Client: This site mixes greasy side chains, charged groups and a strand backbone that needs hydrogen-bond partners. How can a nanobody satisfy them together? The target is a Halobacterial output domain-containing protein from Natrialbaceae.

Target sequence: MNTEHLEYEWSETPPSIAIIEAIASLENCPSTELGPTHGIVLSDTIDPEALDRLVTTGESVSVAFSVGEYDVKLTEKMLLVRDT

Starting nanobody: QVQLVESGGGLVQAGGSLRLSCAASGRTSSIKTMGWYRQAPGKQRELVAAINSNGSTKYGDFVKGRFTISRGNAKNTVYLQMNSLSVEDTAVYYCAASEYFLGGLGFLNPELYDYWGQGTQVTVSS

Predicted complex (target, then binder):
């Protein structure tokens, strides 16, 4: 219980969704408006389903890329988003 | 280029409450996460609470609903309301800030916090 598997599990929120939600919050908009209003479309940069599988099934896998004006780094256990 | 200054620490009896404040100054526009870590003697530094720029929060497991992190109106200040304090809460409490929006275990990794205050002592007497 107190090992808190939550700090490294993506089972409730896939990495791709977590990225979209983080960027939407930084843009102060609903995630559905990132593409139409801000020109930020994750699938133009990386395949979301492949990203999710790679990060959730791999051990010690780290993925880094840019989308919009943000740098994203992600592992099985954490998400980092910052300005480029 | 960012400085963090804590205040509000002190001596309090068990069962009591205390409110910590942290003010950020300097180039604060890039800060996306602020929070509180604590370190008791002989122990490693551990997350108490953190809050992202969007208001999302994360608490250490030991908090169990007793503490609340919040942001001030200017968004360069964070507060930690600490209720139901016990002797085990005795520690130096550090304000920390990151230029990353943190998720998952990112909150819990002190190496991801770019800026740290000098710390404020909280002592809980029985």
């Amino acid at each position: 219980m107190n090992t808190e598997h939550l700090e490294y599990e993506w089972s409730e929120t896939p990495p791709s969704i977590a990225i979209i939600e983080a960027i939407a919050s930084l843009e102060n908009c609903p995630s559905t408006e990132l593409g139409p209003t801000h020109g930020i479309v994750l699938s133009d940069t990386i395949d979301p389903e492949a990203l999710d599988r790679l990060v959730t099934t791999g051990e010690s896998v780290s993925v880094a890329f840019s989308v919009g004006e943000y740098d994203v780094k992600l592992t099985e256990k954490m998400l980092l988003v910052r300005d480029t | 280029q960012v400085q963090l200054v804590e205040s509000g620490g002190g001596l309090v009896q068990a069962g009591g409450s205390l409110r910590l404040s942290c003010a950020a100054s300097g180039r604060t526009s890039s800060i996306k996460t602020m929070g509180w870590y604590r370190q008791a003697p002989g122990k490693q530094r551990e997350l108490v609470a953190a809050i992202n720029s969007n208001g999302s929060t994360k608490y250490g497991d030991f908090v169990k609903g007793r503490f609340t992190i919040s942001r001030g109106n200017a968004k360069n200040t964070v507060y930690l309301q600490m209720n139901s304090l016990s002797v085990e809460d005795t520690a130096v409490y550090y304000c920390a800030a990151s230029e990353y929006f943190l998720g998952g275990l990112g909150f819990l990794n002190p190496e991801l916090y770019d800026y740290w205050g000098q710390g404020t002592q909280v002592t809980v007497s029985s």

Consultant: All structures and outcomes here come from a structure prediction model, so real binding may differ. Numbering is sequential along each chain, without an antibody scheme.

The binder's CDR3 follows a target strand, with F101, G103 and L105 making backbone hydrogen bonds to target V81, L79 and K77, respectively. Binder Y100 and L112 cover target L80, while K32 in CDR1 forms a salt bridge with target D83. Each candidate is compared with the parent, the best design so far.

Client: What does S56R+F101Y do?

Consultant: It comes out far behind in the prediction and is dropped. Binder S56 in CDR2 has no stable contact, while F101 rests against target A22, L26 and V81. The candidate cannot be placed reliably, so neither substitution can be singled out.

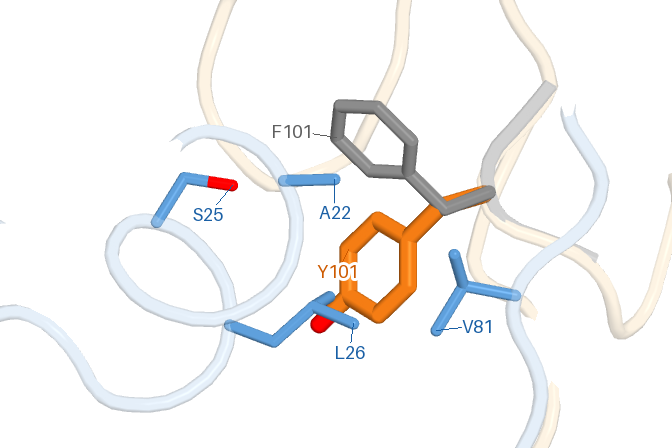
F101Y overlaid on the parent's pose near target A22, L26 and V81, with the old side chain gray, the new one orange and target residues blue. Only one of the repeated predictions is pictured each time, with dashes for its possible hydrogen bonds; the text counts only contacts that most of the models share.

Client: And Y100F+F101L?

Consultant: That is expected to be a much weaker binder. Y100, which lies against target L80, V81 and R82, loses its hydroxyl, and position 101 loses its aromatic ring. Either loss could matter, but no dependable complex emerges to distinguish them.

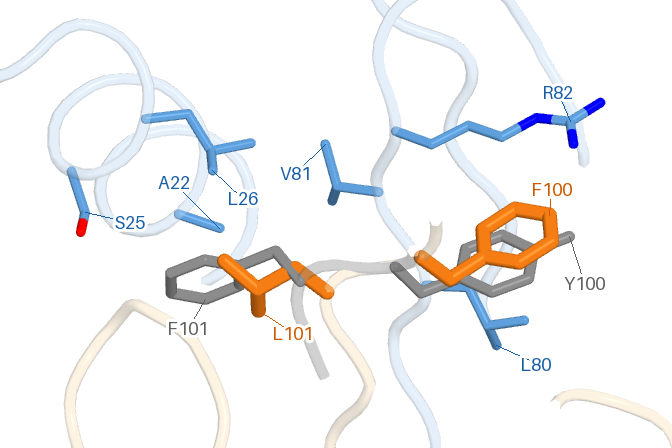
Y100F+F101L with target A22, L26, L80, V81 and R82.

Client: How about F101Y+G103Q?

Consultant: It comes out ahead in the prediction and becomes the parent. Y101 keeps phenylalanine's contacts and adds target L79. Q103 puts a side chain against target W10 and L79, where glycine offers only backbone. Both backbone hydrogen bonds survive, the pose shifts, and binder S53 gains a hydrogen bond to target S25.

Covering more hydrophobic surface plausibly helps. Since F101Y also appears in a losing candidate, its companion substitution evidently matters.

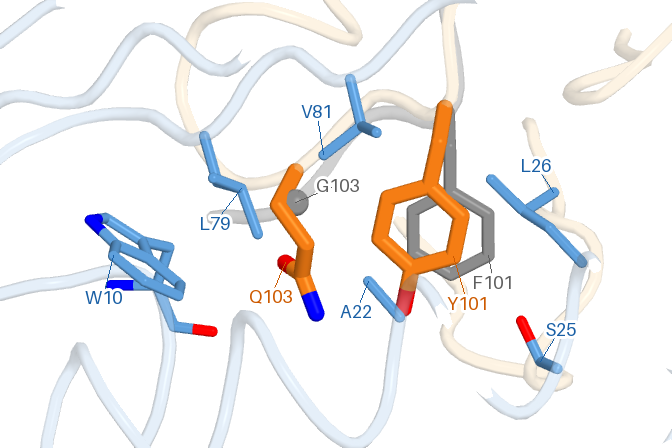
F101Y+G103Q with target W10, A22, L26, L79 and V81.

Client: What happens with Y101N+L105W?

Consultant: The pair is predicted to diminish binding sharply, and its placement is uncertain. Small, polar asparagine probably cannot replace a ring against target A22, L26, L79 and V81. Tryptophan might also crowd target K77, where L105 holds the backbone.

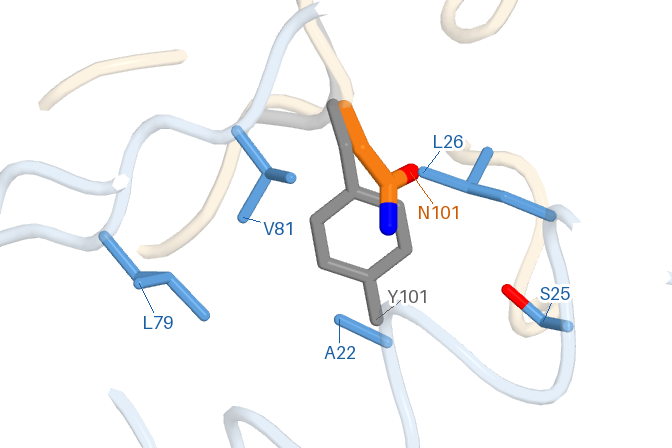
Y101N overlaid on the parent's pose near target A22, L26, L79 and V81.

Client: What about L102M alone?

Consultant: It is predicted to boost binding and is carried forward. Leucine only grazes target L79 and L80, whereas methionine settles against L80. Its flexible, unbranched chain may fit that surface better. The gain comes despite losing the hydrogen bond from binder S53 to target S25.

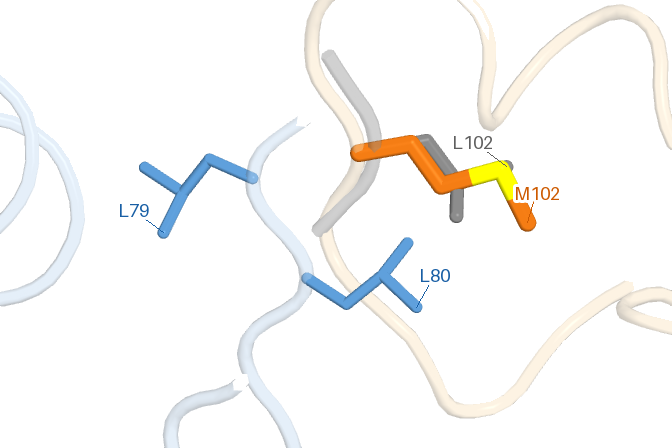
L102M beside target L79 and L80.

Client: How does Y100W+G106V fare?

Consultant: It comes out behind in the prediction. W100 keeps tyrosine's contacts and reaches target K73, V106 rests on target M78 and L80, which glycine only skims, and binder Q103 gains target Y8. However, binder L105 loses both its packing and its backbone hydrogen bond with target K77. The added bulk may lift that end of the loop, costing more than the new contacts return.

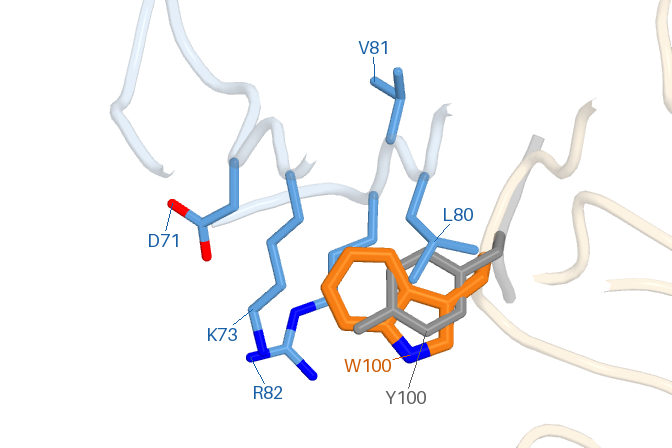
Y100W with target K73, L80, V81 and R82.

Client: What does L108D change?

Consultant: Predicted binding is about the same, so the parent stays. Neither leucine nor aspartate at this CDR3 position holds a lasting contact with the target, which probably explains why the charge is tolerated.

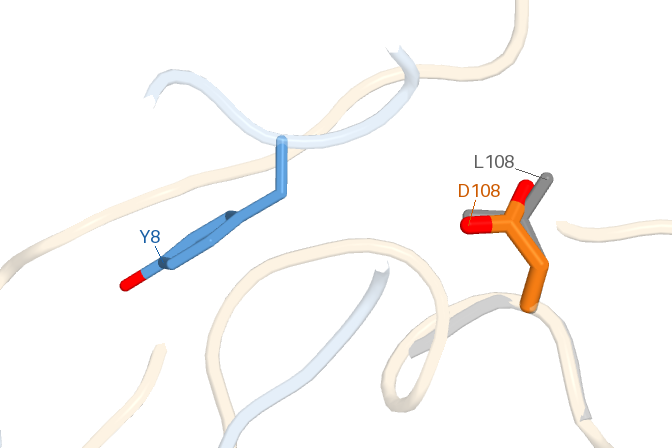
L108D with target Y8.

Client: And Y100D+M102L?

Consultant: This is expected to be a far weaker binder, with no trustworthy placement. Aspartate puts a short, charged group where a ring covers target L80, V81 and R82. Leucine also reverses the favorable substitution at 102, beside target L80, so both may contribute.

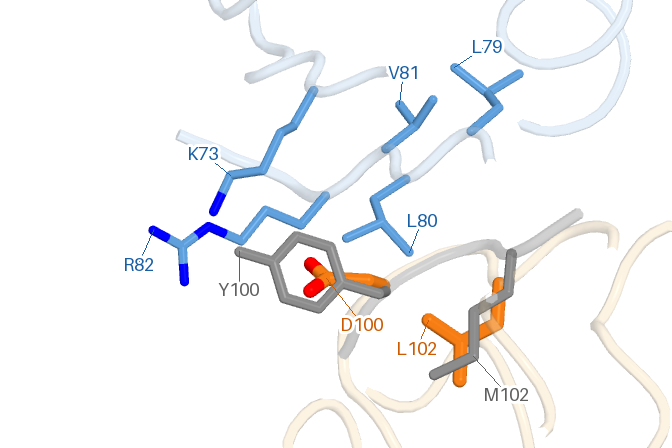
Y100D+M102L overlaid on the parent's pose near target L79, L80, V81 and R82.

Client: What about K32Q in CDR1?

Consultant: It is predicted to diminish binding. Glutamine still meets target L26 but loses lysine's contact with target R82 and its salt bridge to D83. This isolated substitution suggests that the positive charge is useful, since a neutral amide cannot form that ion pair.

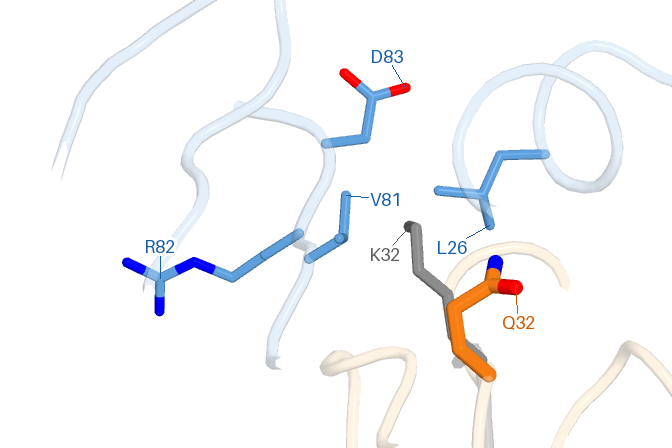
K32Q with target L26, R82 and D83.

Client: And nearby S30A?

Consultant: It comes out level in the prediction and is not kept. Serine and alanine both just brush target D83. A salt bridge appears elsewhere, between binder K58 and target E9, without an evident net benefit.

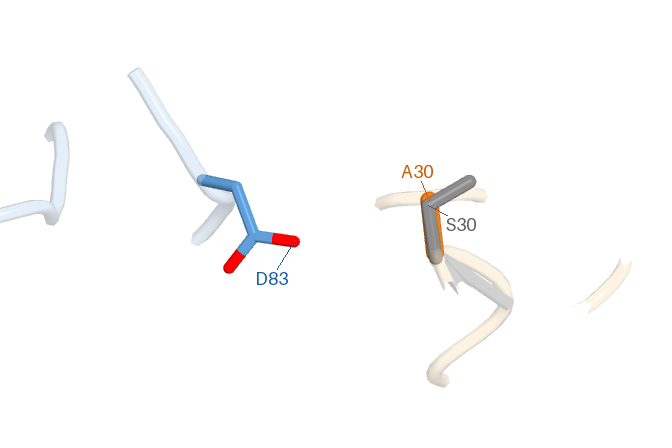
S30A near target D83.

Client: How does Y59F compare?

Consultant: Expected binding is essentially unchanged, and the parent stands. This CDR2 position makes no persistent target contact with either ring, so the hydroxyl seems dispensable to the interface.

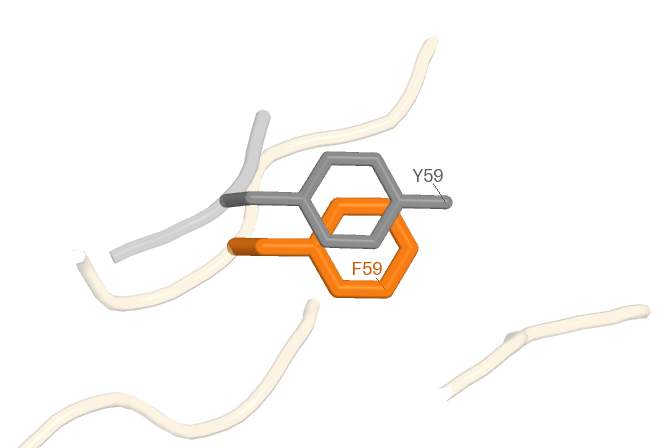
Y59F, with no target residue close enough to draw.

Client: What comes of G104A+L108I?

Consultant: It falls far behind in the prediction. G104 lightly touches target Y8, K77 and M78, while alanine presses against target E7 and M78. Position 108 stays out of steady contact and tolerates aspartate, so suspicion falls on G104A, though it is not isolated. The loop may need glycine's small size or backbone freedom.

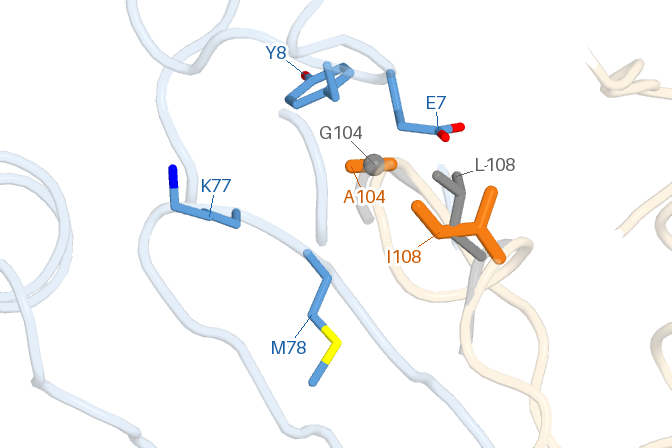
G104A+L108I with target E7, Y8, K77 and M78.

Client: What about L105P+L112N?

Consultant: A much weaker binder is expected. Proline still lies against target Y8 and K77, but the backbone hydrogen bond to K77 disappears, consistent with proline lacking an amide hydrogen. N112 scarcely reaches target L80, which leucine covers. Elsewhere, binder K32 loses target R82, and a new hydrogen bond from binder N54 to target S25 apparently cannot compensate.

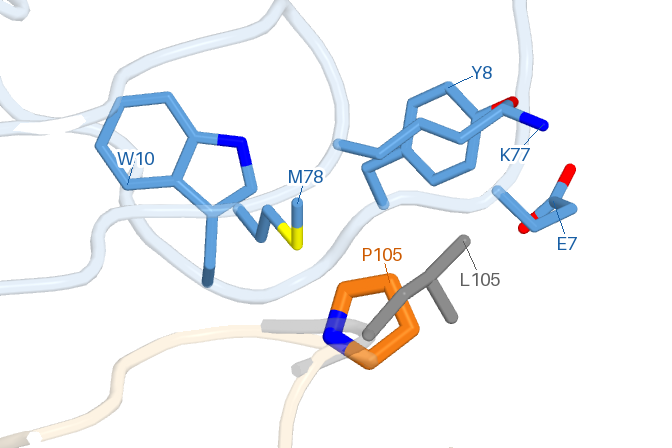
L105P with target Y8, K77 and M78.

Client: And Q103V+L105K?

Consultant: This is expected to be a stronger binder and becomes the parent. V103 contacts target W10 as well as L79, whereas Q103 in the outgoing parent meets only L79. K105 gives up leucine's contact with target Y8 but stays against K77, and both backbone hydrogen bonds persist.

Valine favors strand geometry and suits these hydrophobic neighbors, while lysine's long hydrocarbon stem may stand in for leucine. Either substitution could supply the gain.

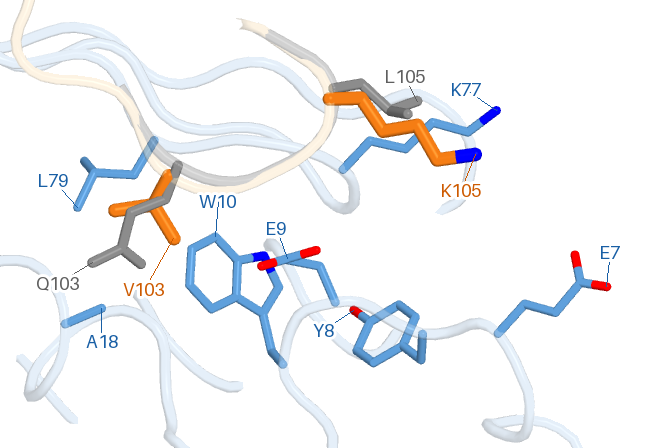
Q103V+L105K with target Y8, W10, K77 and L79.

Client: What does E99L+M102D do?

Consultant: It is predicted to diminish binding greatly, and the nanobody sits differently. Binder E99 only skims target V81 and R82, and leucine only skims R82. D102 loses methionine's hold on target L80. A carboxylate probably suits that greasy surface poorly, although E99L may also contribute.

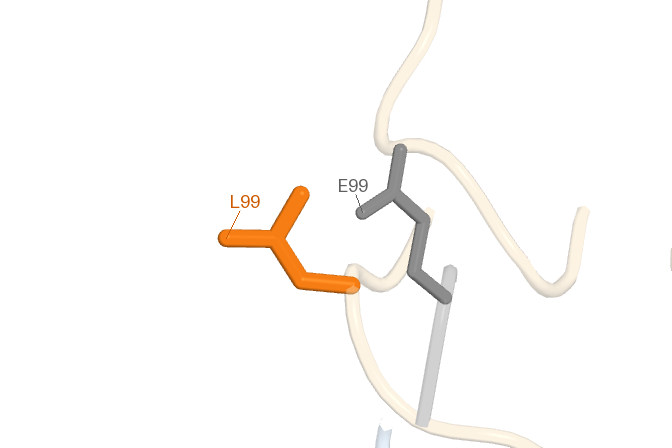
E99L, with no target residue near enough to show.

Client: How about S30G+G104P?

Consultant: That lands far behind in the prediction, without a credible bound arrangement. In the parent, S30 brushes target D83, and G104 brushes target E9 and K77. Such light contacts explain little. Proline's rigid backbone may distort CDR3, which would fit the G104A candidate, but S30G is not excluded.

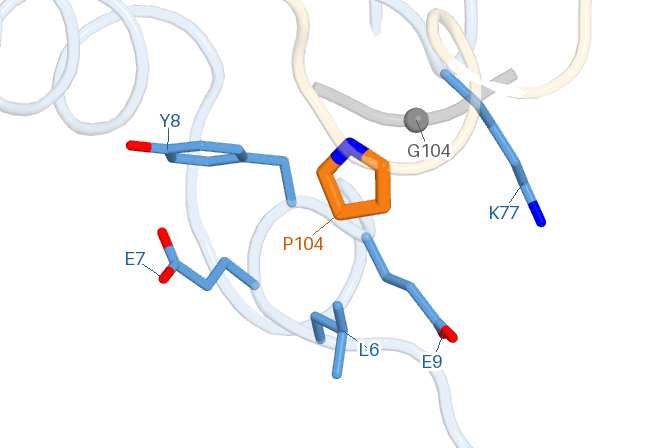
G104P with target E7, Y8, E9 and K77.

Client: And S30R+Y100H?

Consultant: It is expected to be a much weaker binder, and its position on the target is unresolved. Arginine near target D83 might look attractive, but nothing establishes a salt bridge. Histidine is smaller and more polar than tyrosine and may cover target L80, V81 and R82 less well. The two effects cannot be separated.

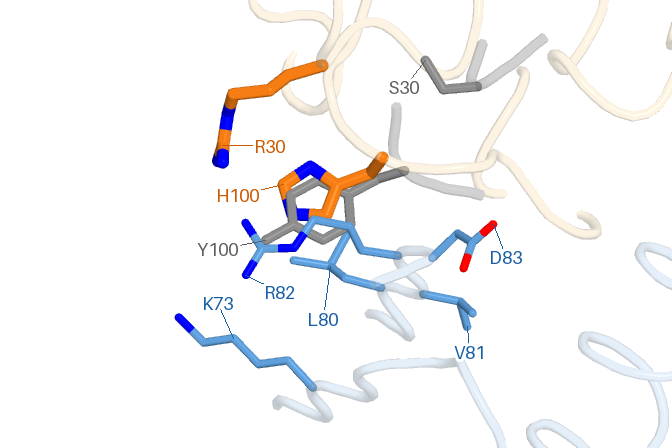
S30R+Y100H with target L80, V81, R82 and D83.

Client: Which design is best overall?

Consultant: The one carrying F101Y+L102M+G103V+L105K, which comes out far ahead of the start in the prediction and has a confidently modelled interface.

Final sequence: QVQLVESGGGLVQAGGSLRLSCAASGRTSSIKTMGWYRQAPGKQRELVAAINSNGSTKYGDFVKGRFTISRGNAKNTVYLQMNSLSVEDTAVYYCAASEYYMVGKGFLNPELYDYWGQGTQVTVSS

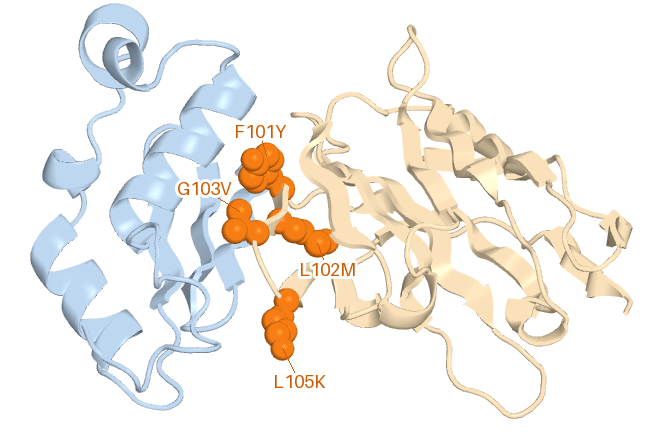
The final complex, with the target pale blue, the binder pale orange and the side chains of F101Y+L102M+G103V+L105K as orange spheres.

Client: So what does this target want from a binder?

Consultant: The predictions favor a CDR3 whose backbone at 101, 103 and 105 pairs with target V81, L79 and K77, with well-fitted nonpolar contacts around it. That means tyrosine at 100 over target L80 to R82, an aromatic ring at 101 against target A22 and L26, and valine at 103 against target W10 and L79. Methionine at 102 and leucine at 112 cover target L80. Lysine or leucine at 105 preserves the backbone bond, and binder K32 supplies a positive partner for target D83.

They also favor keeping glycine at 104 and avoiding proline at 105, small polar residues at the hydrophobic contacts, and bulk that disrupts the backbone pairing. These cautions come from paired substitutions, so they are less certain than the predicted preferences for binder M102 and K32.